The target is a bacterial MIP18 family-like domain-containing protein.

Target sequence: MSDEDLVYEVLKECYDPEIPLNVVDLGLIYEVKANTDSVDIKMSVTSPACPSGTVIAGDIQKKLTEAGFPTPKVQIVMEPAWSPQRISEAGRKALGI

Starting binder sequence: HHHLSRRERIRIALRMHREHLRNLQRLFRLLRDRARRLEAAGGDPETLRRVRNSMVDARRKIRQVRRIIAALEQ

Predicted starting complex, target first:
């Protein structure tokens, strides 16, 4: 199992405050790069006007630090725009859609 | 919109909690594997302590989710 696998499992404990689904199943995680001494995460938000991005990024940074990744970096991007098509099959089941 | 019955709401909740339980169990195994690799490599003691604390937290959450599932199954 890789450090990237651990990062993804940690991210599954991070939830969107508006939609009751973790950020991985919601399709908010665009890129994960796990290195020996760093983790770089690129993510988006469900709405450009939504202030939750910084709350989610803070939660991700906290949880990855707790999992032993000393310098997690989270970049919030607005492009490409998030859309409901990004929700995983598991996420669709959980939401009943 | 269609209103869900109580039975349907319970089934959805069980599915969500069972999936969460599987995710927590996988998280625990991955944290344990990381702790073992850090020990073998003589890794940073503070990092190892944090990973071990996260394992304890994951085990606690597993017990909590199992209790929720048991309550919903009654």
């Amino acid at each position: 199992m890789s450090d990237e696998d651990l990062v993804y499992e940690v991210l599954k404990e991070c939830y969107d405050p508006e939609i009751p689904l973790n950020v991985v199943d919601l399709g908010l995680i665009y890129e994960v790069k796990a290195n020996t001494d760093s983790v770089d995460i690129k993510m988006s938000v469900t709405s450009p006007a939504c202030p939750s991005g910084t709350v989610i990024a803070g939660d991700i940074q906290k949880k990855l630090t707790e999992a032993g990744f000393p310098t997690p970096k989270v970049q919030i991007v607005m492009e490409p725009a998030w859309s409901p098509q990004r929700i995983s099959e598991a996420g669709r089941k959980a939401l009943g859609i | 919109h269609h209103h869900l019955s109580r039975r349907e709401r319970i089934r959805i909740a069980l599915r969500m909690h069972r999936e969460h339980l599987r995710n927590l169990q996988r998280l625990f195994r991955l944290l344990r594997d990381r702790a073992r690799r850090l020990e073998a490599a003589g890794g940073d003691p503070e990092t190892l302590r944090r990973v071990r604390n996260s394992m304890v937290d994951a085990r606690r959450k597993i017990r909590q989710v199992r209790r929720i599932i048991a309550a919903l199954e009654q």

All structures and outcomes here are computed rather than measured, with each effect coming from a comparison of scores for predicted interfaces.

## Step 1: Val51 and Ser54

Problem: What happens when the starting binder takes two substitutions in its second helix, Val51 to Gln and Ser54 to Arg?

Solution: The variant is far inferior by the score, so the starting design remains the current lead. Val51 only grazes target Glu66, Ala67 and Gly68, while Ser54 hydrogen-bonds to the backbone of Glu66. With both replaced, the binder cannot be placed reliably. The longer side chains may crowd this part of the target, though neither can be blamed individually.

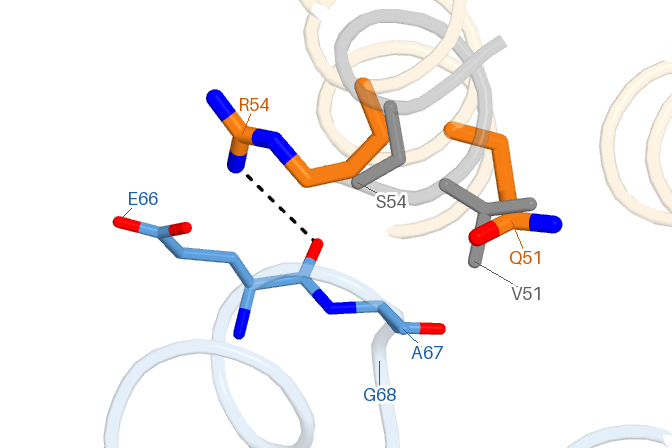
Val51 to Gln and Ser54 to Arg beside target Glu66, Ala67 and Gly68, with old side chains in gray, new ones in orange and target residues in blue. Only one of the repeated predictions is pictured each time, with dashes for its possible hydrogen bonds; a bond that most other predictions lack is treated as absent in the text.

## Step 2: Leu24 and Arg34

Problem: In the binder's first helix, what is the effect of Leu24 to Phe together with Arg34 to Ala?

Solution: The pair is predicted to destabilize the complex severely and is dropped. Leu24 rests against target Glu13. Arg34 forms a salt bridge with target Asp3, lies against Leu6 and Phe69, and hydrogen-bonds to the backbone of Ala67 and Gly68. The variant has no dependable binding geometry. Alanine cannot reproduce arginine's polar contacts, but the bulkier Phe24 could also contribute.

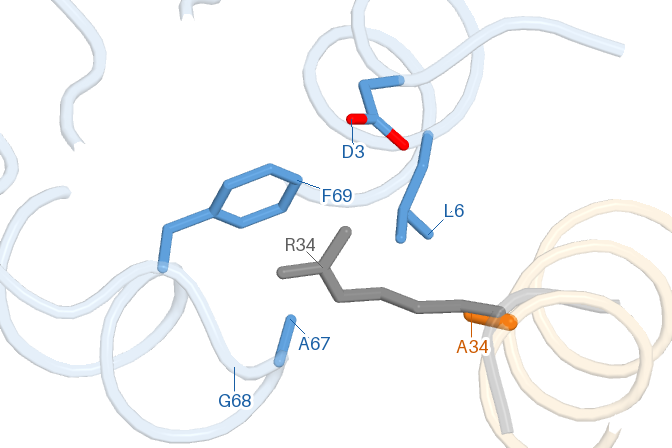
Arg34 to Ala, overlaid on the earlier design's pose, with target Asp3, Leu6, Ala67, Gly68 and Phe69.

## Step 3: Arg60

Problem: How does a charge reversal in the binder's second helix, Arg60 to Glu, fare?

Solution: It is superior by the score and becomes the current lead. Neither side chain keeps a consistent contact with the target, so contacts do not explain the gain. One possibility is that glutamate eases repulsion within an arginine-rich helix.

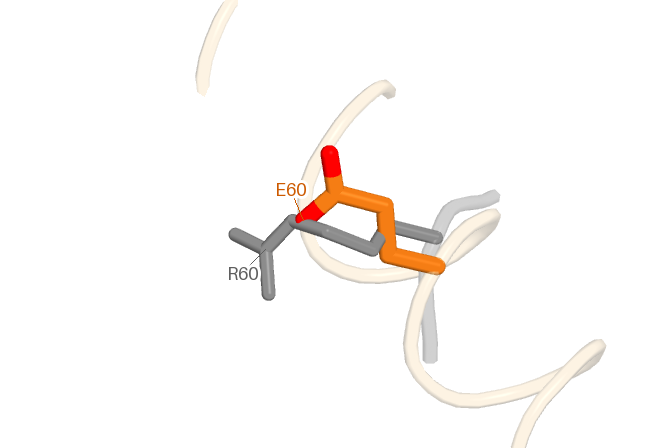
Arg60 to Glu, with no target residue near enough to be drawn.

## Step 4: Leu24 and Arg34 again

Problem: What if two ring-bearing residues enter the binder, with Leu24 to His and Arg34 to Trp?

Solution: By the score, this variant is far inferior to the current lead and is set aside. The lead has Leu24 against target Glu13 and Arg34 linking target Asp3 to the backbone around Gly68, whereas the variant's placement is uncertain. Tryptophan offers plenty of surface but no positive charge, which may matter, although the two substitutions are not separated here.

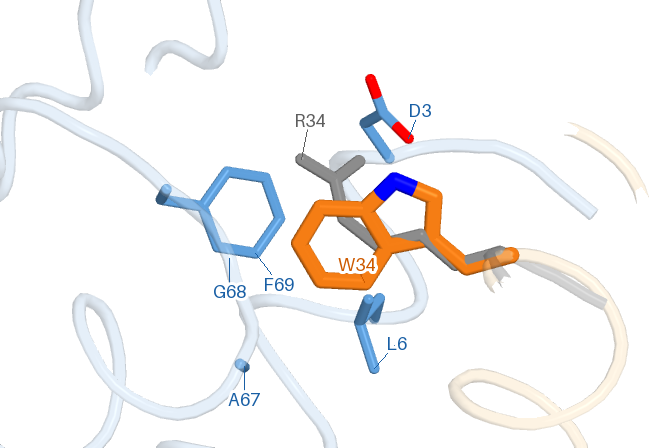
Arg34 to Trp, overlaid on the earlier design's pose, with target Asp3, Leu6, Ala67, Gly68 and Phe69.

## Step 5: Leu31

Problem: What does Leu31 to Lys do in the binder's first helix?

Solution: A large destabilization is predicted, and leucine stays. Leu31 sits against target Leu6 and Ala67, both nonpolar, while lysine makes only glancing contact with them. A charged tip is costly to remove from water, so lysine is probably a poor match for this greasy patch.

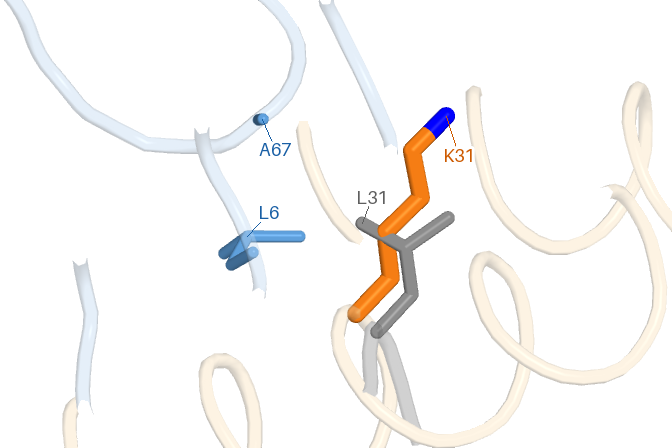
Leu31 to Lys beside target Leu6 and Ala67.

## Step 6: His20

Problem: How does the binder respond to His20 to Asn, an exchange of polar residues in the first helix?

Solution: The result is far inferior by the score, so His20 is retained. Histidine hydrogen-bonds to target Glu13, whereas asparagine merely brushes Glu13 and Tyr15. Binder Leu27 gains contact with Glu13, but that does not make up the difference. Asparagine can donate hydrogen bonds too, so the likely trouble is its shorter reach or different geometry.

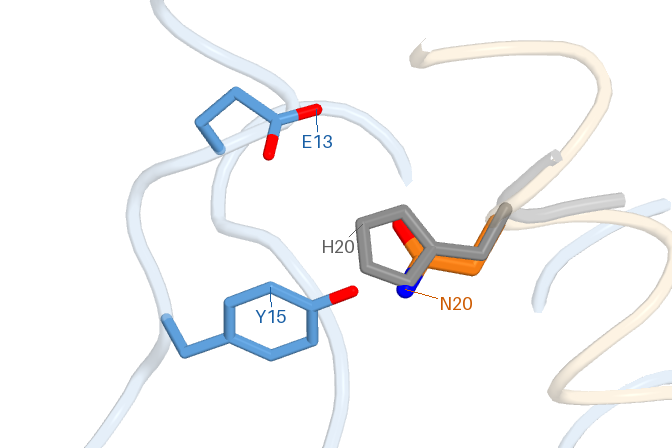
His20 to Asn beside target Glu13 and Tyr15.

## Step 7: Glu19 and Arg50

Problem: What comes of one conservative substitution in each binder helix, Glu19 to Gln and Arg50 to Lys?

Solution: Together they are predicted to stabilize the complex, and both join Glu60 in the current lead. Position 19 has no persistent target contact before or after. Arg50 leans on target Glu66, while Lys50 only skims Thr65 and Glu66. These contacts offer no clear reason for the gain, and neither substitution can take the credit alone.

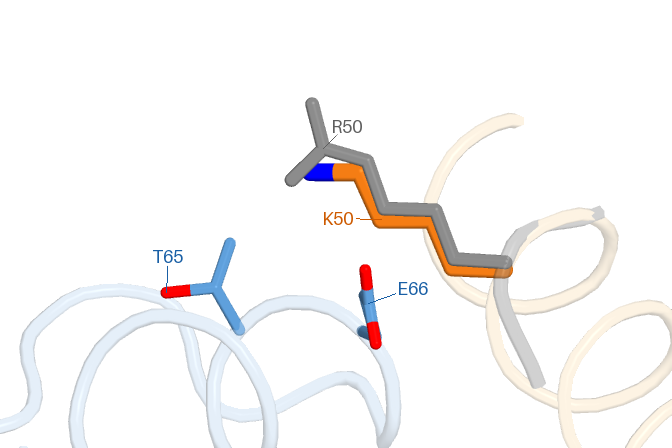
Arg50 to Lys beside target Thr65 and Glu66.

## Step 8: Arg26

Problem: How does a charge reversal in the binder's first helix, Arg26 to Glu, turn out?

Solution: It is far inferior by the score and is not kept. Arg26 both lies against target Glu9 and forms a salt bridge with it. Glutamate keeps the contact but loses the bridge. The likely cost is that an attractive pair becomes two neighbouring negative charges on an already acidic stretch of the target.

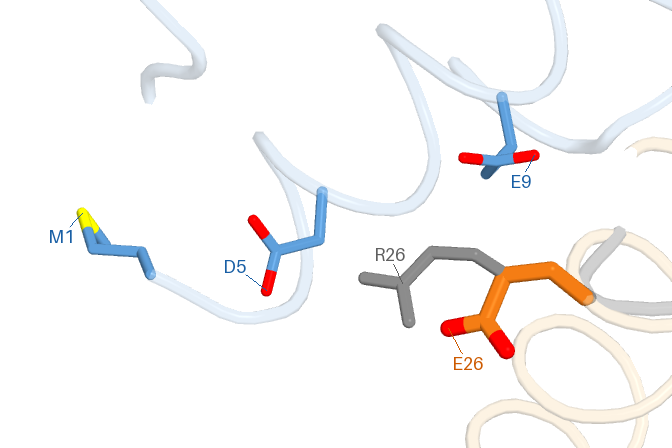
Arg26 to Glu beside target Met1, Asp5 and Glu9.

## Step 9: Met16

Problem: What is the effect of a larger side chain in the binder's first helix, Met16 to Trp?

Solution: The substitution is predicted to destabilize the complex, so methionine remains. Met16 rests on target Ala94. Tryptophan preserves that contact, reaches target Tyr15 and adds a hydrogen bond to the backbone of target Pro20. The added contacts do not account for the decline, though a rigid ring may be harder to accommodate than flexible methionine.

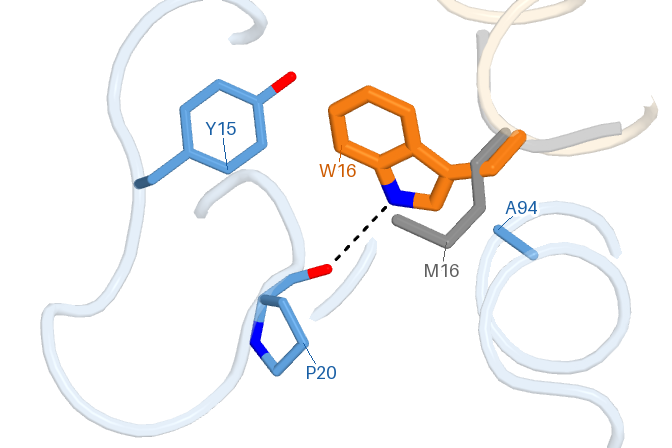
Met16 to Trp beside target Tyr15, Pro20 and Ala94.

## Step 10: Leu30

Problem: What happens with Leu30 to Ile, a swap between isomers in the binder's first helix?

Solution: The score rates it far inferior, and the current lead stands. Leu30 nestles among target Met1, Asp5, Leu6 and Glu9, but the isoleucine variant yields no trustworthy arrangement of the two proteins. Isoleucine branches closer to the backbone and favors helices somewhat less. Shape therefore seems to matter here beyond simple hydrophobicity.

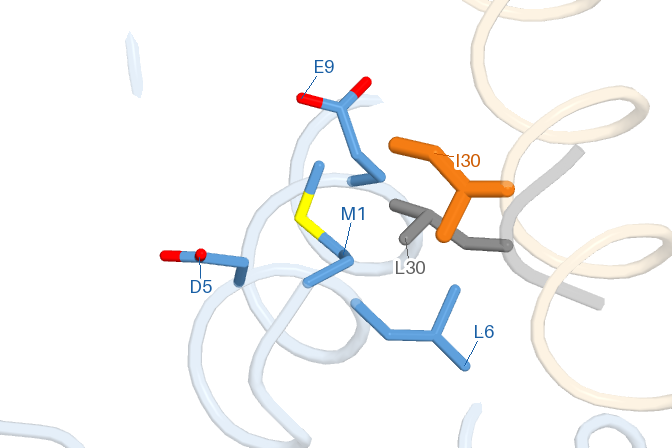
Leu30 to Ile beside target Met1, Asp5, Leu6 and Glu9.

## Step 11: Arg34 alone

Problem: What does Arg34 to Ala do when the binder keeps Leu24?

Solution: On its own, it is predicted to destabilize the complex greatly and is rejected. Arginine ties together target Asp3, Leu6, Phe69 and the backbone of Ala67 and Gly68. With alanine, the binder has no well-defined placement. Losing Arg34 could thus have been enough to cause the result in step 2, leaving the effect of Phe24 unknown.

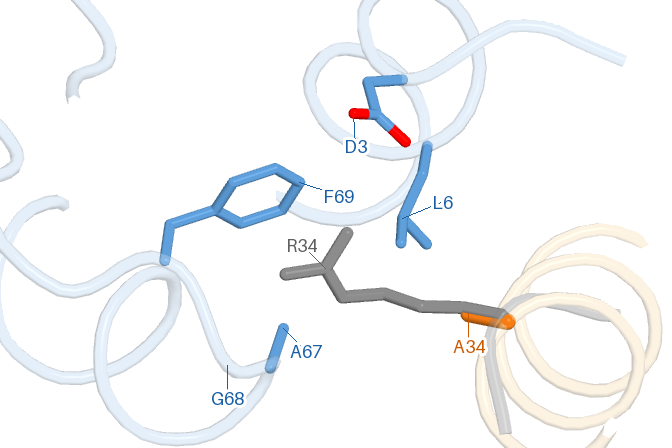
Arg34 to Ala, superimposed on the earlier design's pose, among target Asp3, Leu6, Ala67, Gly68 and Phe69.

## Step 12: Arg15 and Ser54

Problem: How does the binder fare with Arg15 to Lys in its first helix and Ser54 to Ala in its second?

Solution: The combination is inferior by the score, and neither is carried forward. Arg15 lies along target Lys93 and hydrogen-bonds to its backbone, while lysine hardly reaches it. Ala54 lacks the hydroxyl that bonds to the backbone of target Glu66 and retains only a faint contact. Either lost hydrogen bond could contribute.

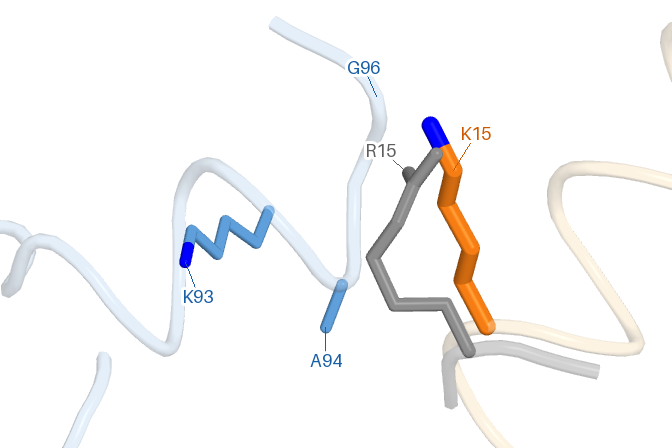
Arg15 to Lys beside target Lys93, Ala94 and Gly96.

## Step 13: Leucine at position 34

Problem: What about Arg34 to Leu, which gives the binder a medium-sized hydrophobic side chain there?

Solution: Strong destabilization is predicted, so Arg34 stays. The lead's contacts around target Asp3, Leu6 and Phe69 give way to an unreliable placement. Leucine could in principle cover the nonpolar residues, but its side chain forms neither salt bridges nor hydrogen bonds. Taken with alanine and tryptophan, this suggests the site needs arginine's combination of reach, charge and hydrogen bonding.

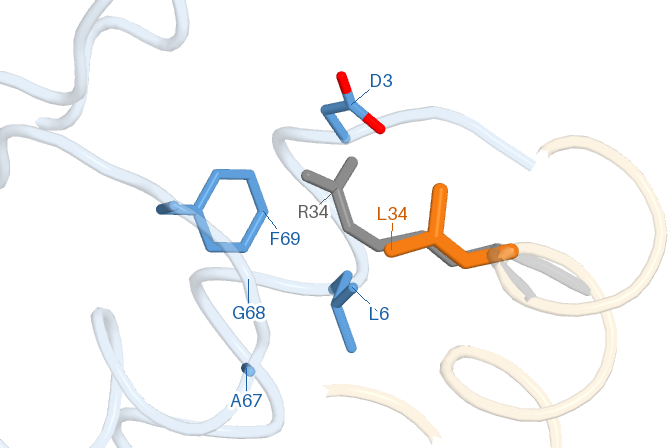
Arg34 to Leu, overlaid on the earlier design's pose, with target Asp3, Leu6, Ala67, Gly68 and Phe69.

## Step 14: Thr47

Problem: What follows from Thr47 to Gly in the binder's second helix?

Solution: This variant is far inferior by the score and is discarded. Thr47 sits against Gly68 in a target loop, while glycine makes no lasting contact. Removing the side chain probably costs a supporting surface, and glycine's flexibility may also loosen the helix.

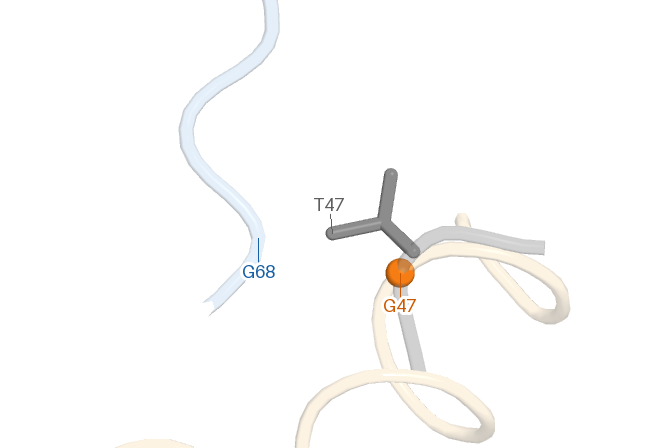
Thr47 to Gly beside target Gly68.

## Step 15: Arg15 alone

Problem: How does Arg15 to Val, a change to a small nonpolar side chain, affect the binder?

Solution: It is predicted to stabilize the complex greatly and enters the current lead. Valine gives up the hydrogen bond to the backbone of target Lys93 but still rests against that residue. Meanwhile binder Gln19, introduced in step 7, now touches target Ala90 and hydrogen-bonds to its backbone. A compact, uncharged residue may let this part of the helix settle into a better fit.

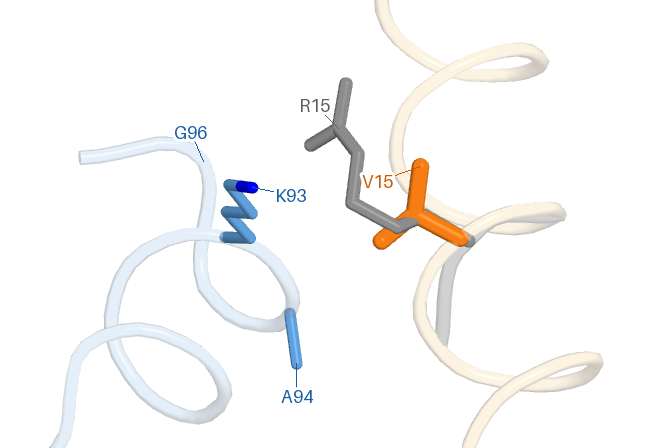
Arg15 to Val beside target Lys93, Ala94 and Gly96.

## Step 16: Val15

Problem: What happens if the same binder position turns acidic, with Val15 to Asp?

Solution: Aspartate is far inferior by the score, and valine is kept. Asp15 still contacts target Lys93, but no salt bridge appears despite the opposite charges. Binder Gln19 also loses its packing and hydrogen bond with target Ala90. Position 15 seems to matter partly through its effect on Gln19, one helical turn away.

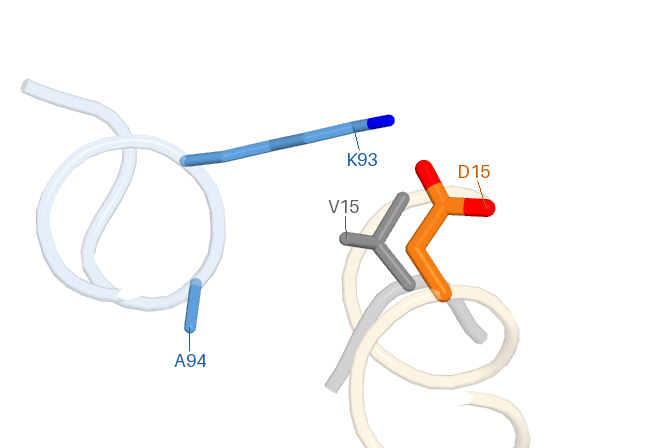
Val15 to Asp beside target Lys93 and Ala94.

## Step 17: Val51 alone

Problem: What is the effect of Val51 to Ser in the binder's second helix?

Solution: The score is essentially unchanged, and the current lead keeps valine. Val51 lightly touches target Glu66 and Ala67, and serine brushes only Ala67. Binder Arg34 shifts its hydrogen bond from the backbone of target Gly68 to that of Ala67. This peripheral position appears to tolerate either small side chain.

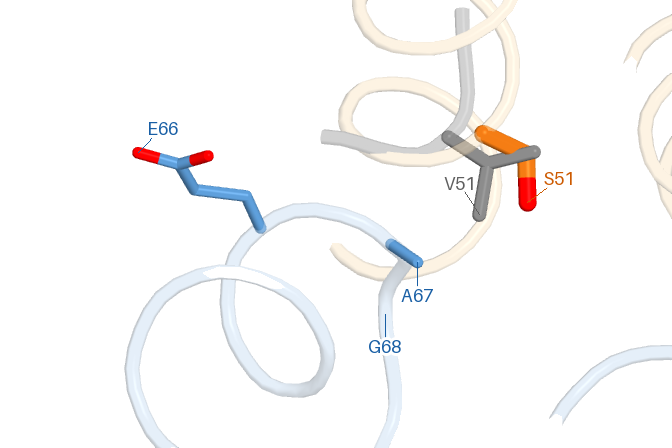
Val51 to Ser beside target Glu66, Ala67 and Gly68.

## The best design

The lead from step 15 is the best overall. It carries Arg15 to Val, Glu19 to Gln, Arg50 to Lys and Arg60 to Glu, is far superior to the start by the score, and has a confidently predicted interface.

Final binder sequence: HHHLSRRERIRIALVMHRQHLRNLQRLFRLLRDRARRLEAAGGDPETLRKVRNSMVDAREKIRQVRRIIAALEQ

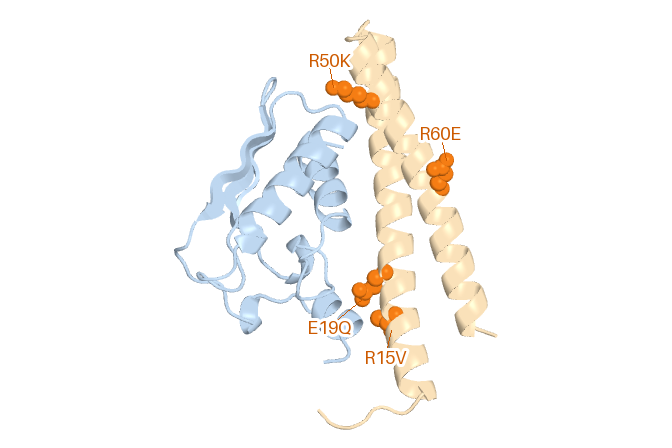
The whole final complex, with the target in pale blue, the binder in pale orange and side chains that differ from the start as orange spheres.

## What this target wants from a binder

The predictions favor positive charges and hydrogen-bond donors facing the target's acidic first helix. Binder Arg34 and Arg37 pair with target Asp3, binder Arg26 with target Glu9, and binder His20 and Lys61 with target Glu13. Single substitutions support the importance of Arg34, Arg26 and His20, while the roles of Arg37 and Lys61 rest on modelled contacts alone.

Alongside these, the predictions favor leucine at binder positions 30 and 31, around target Leu6, with binder Leu24 and Leu27 extending the packed surface. Near the target's C-terminus, the preferred binder combination is compact Val15, flexible Met16 and a Gln19 that can reach the target backbone. On the binder's second helix, Thr47 and Ser54 supply small contacts with target Gly68 and Glu66, and position 51 accepts valine or serine.

The binder changes that the predictions argue against are replacing Arg34, placing an acid at 15 or 26, putting lysine at 31, shortening His20 to asparagine, and using tryptophan at 16, isoleucine at 30 or glycine at 47. Enlarging positions 51 and 54 together is also disfavored.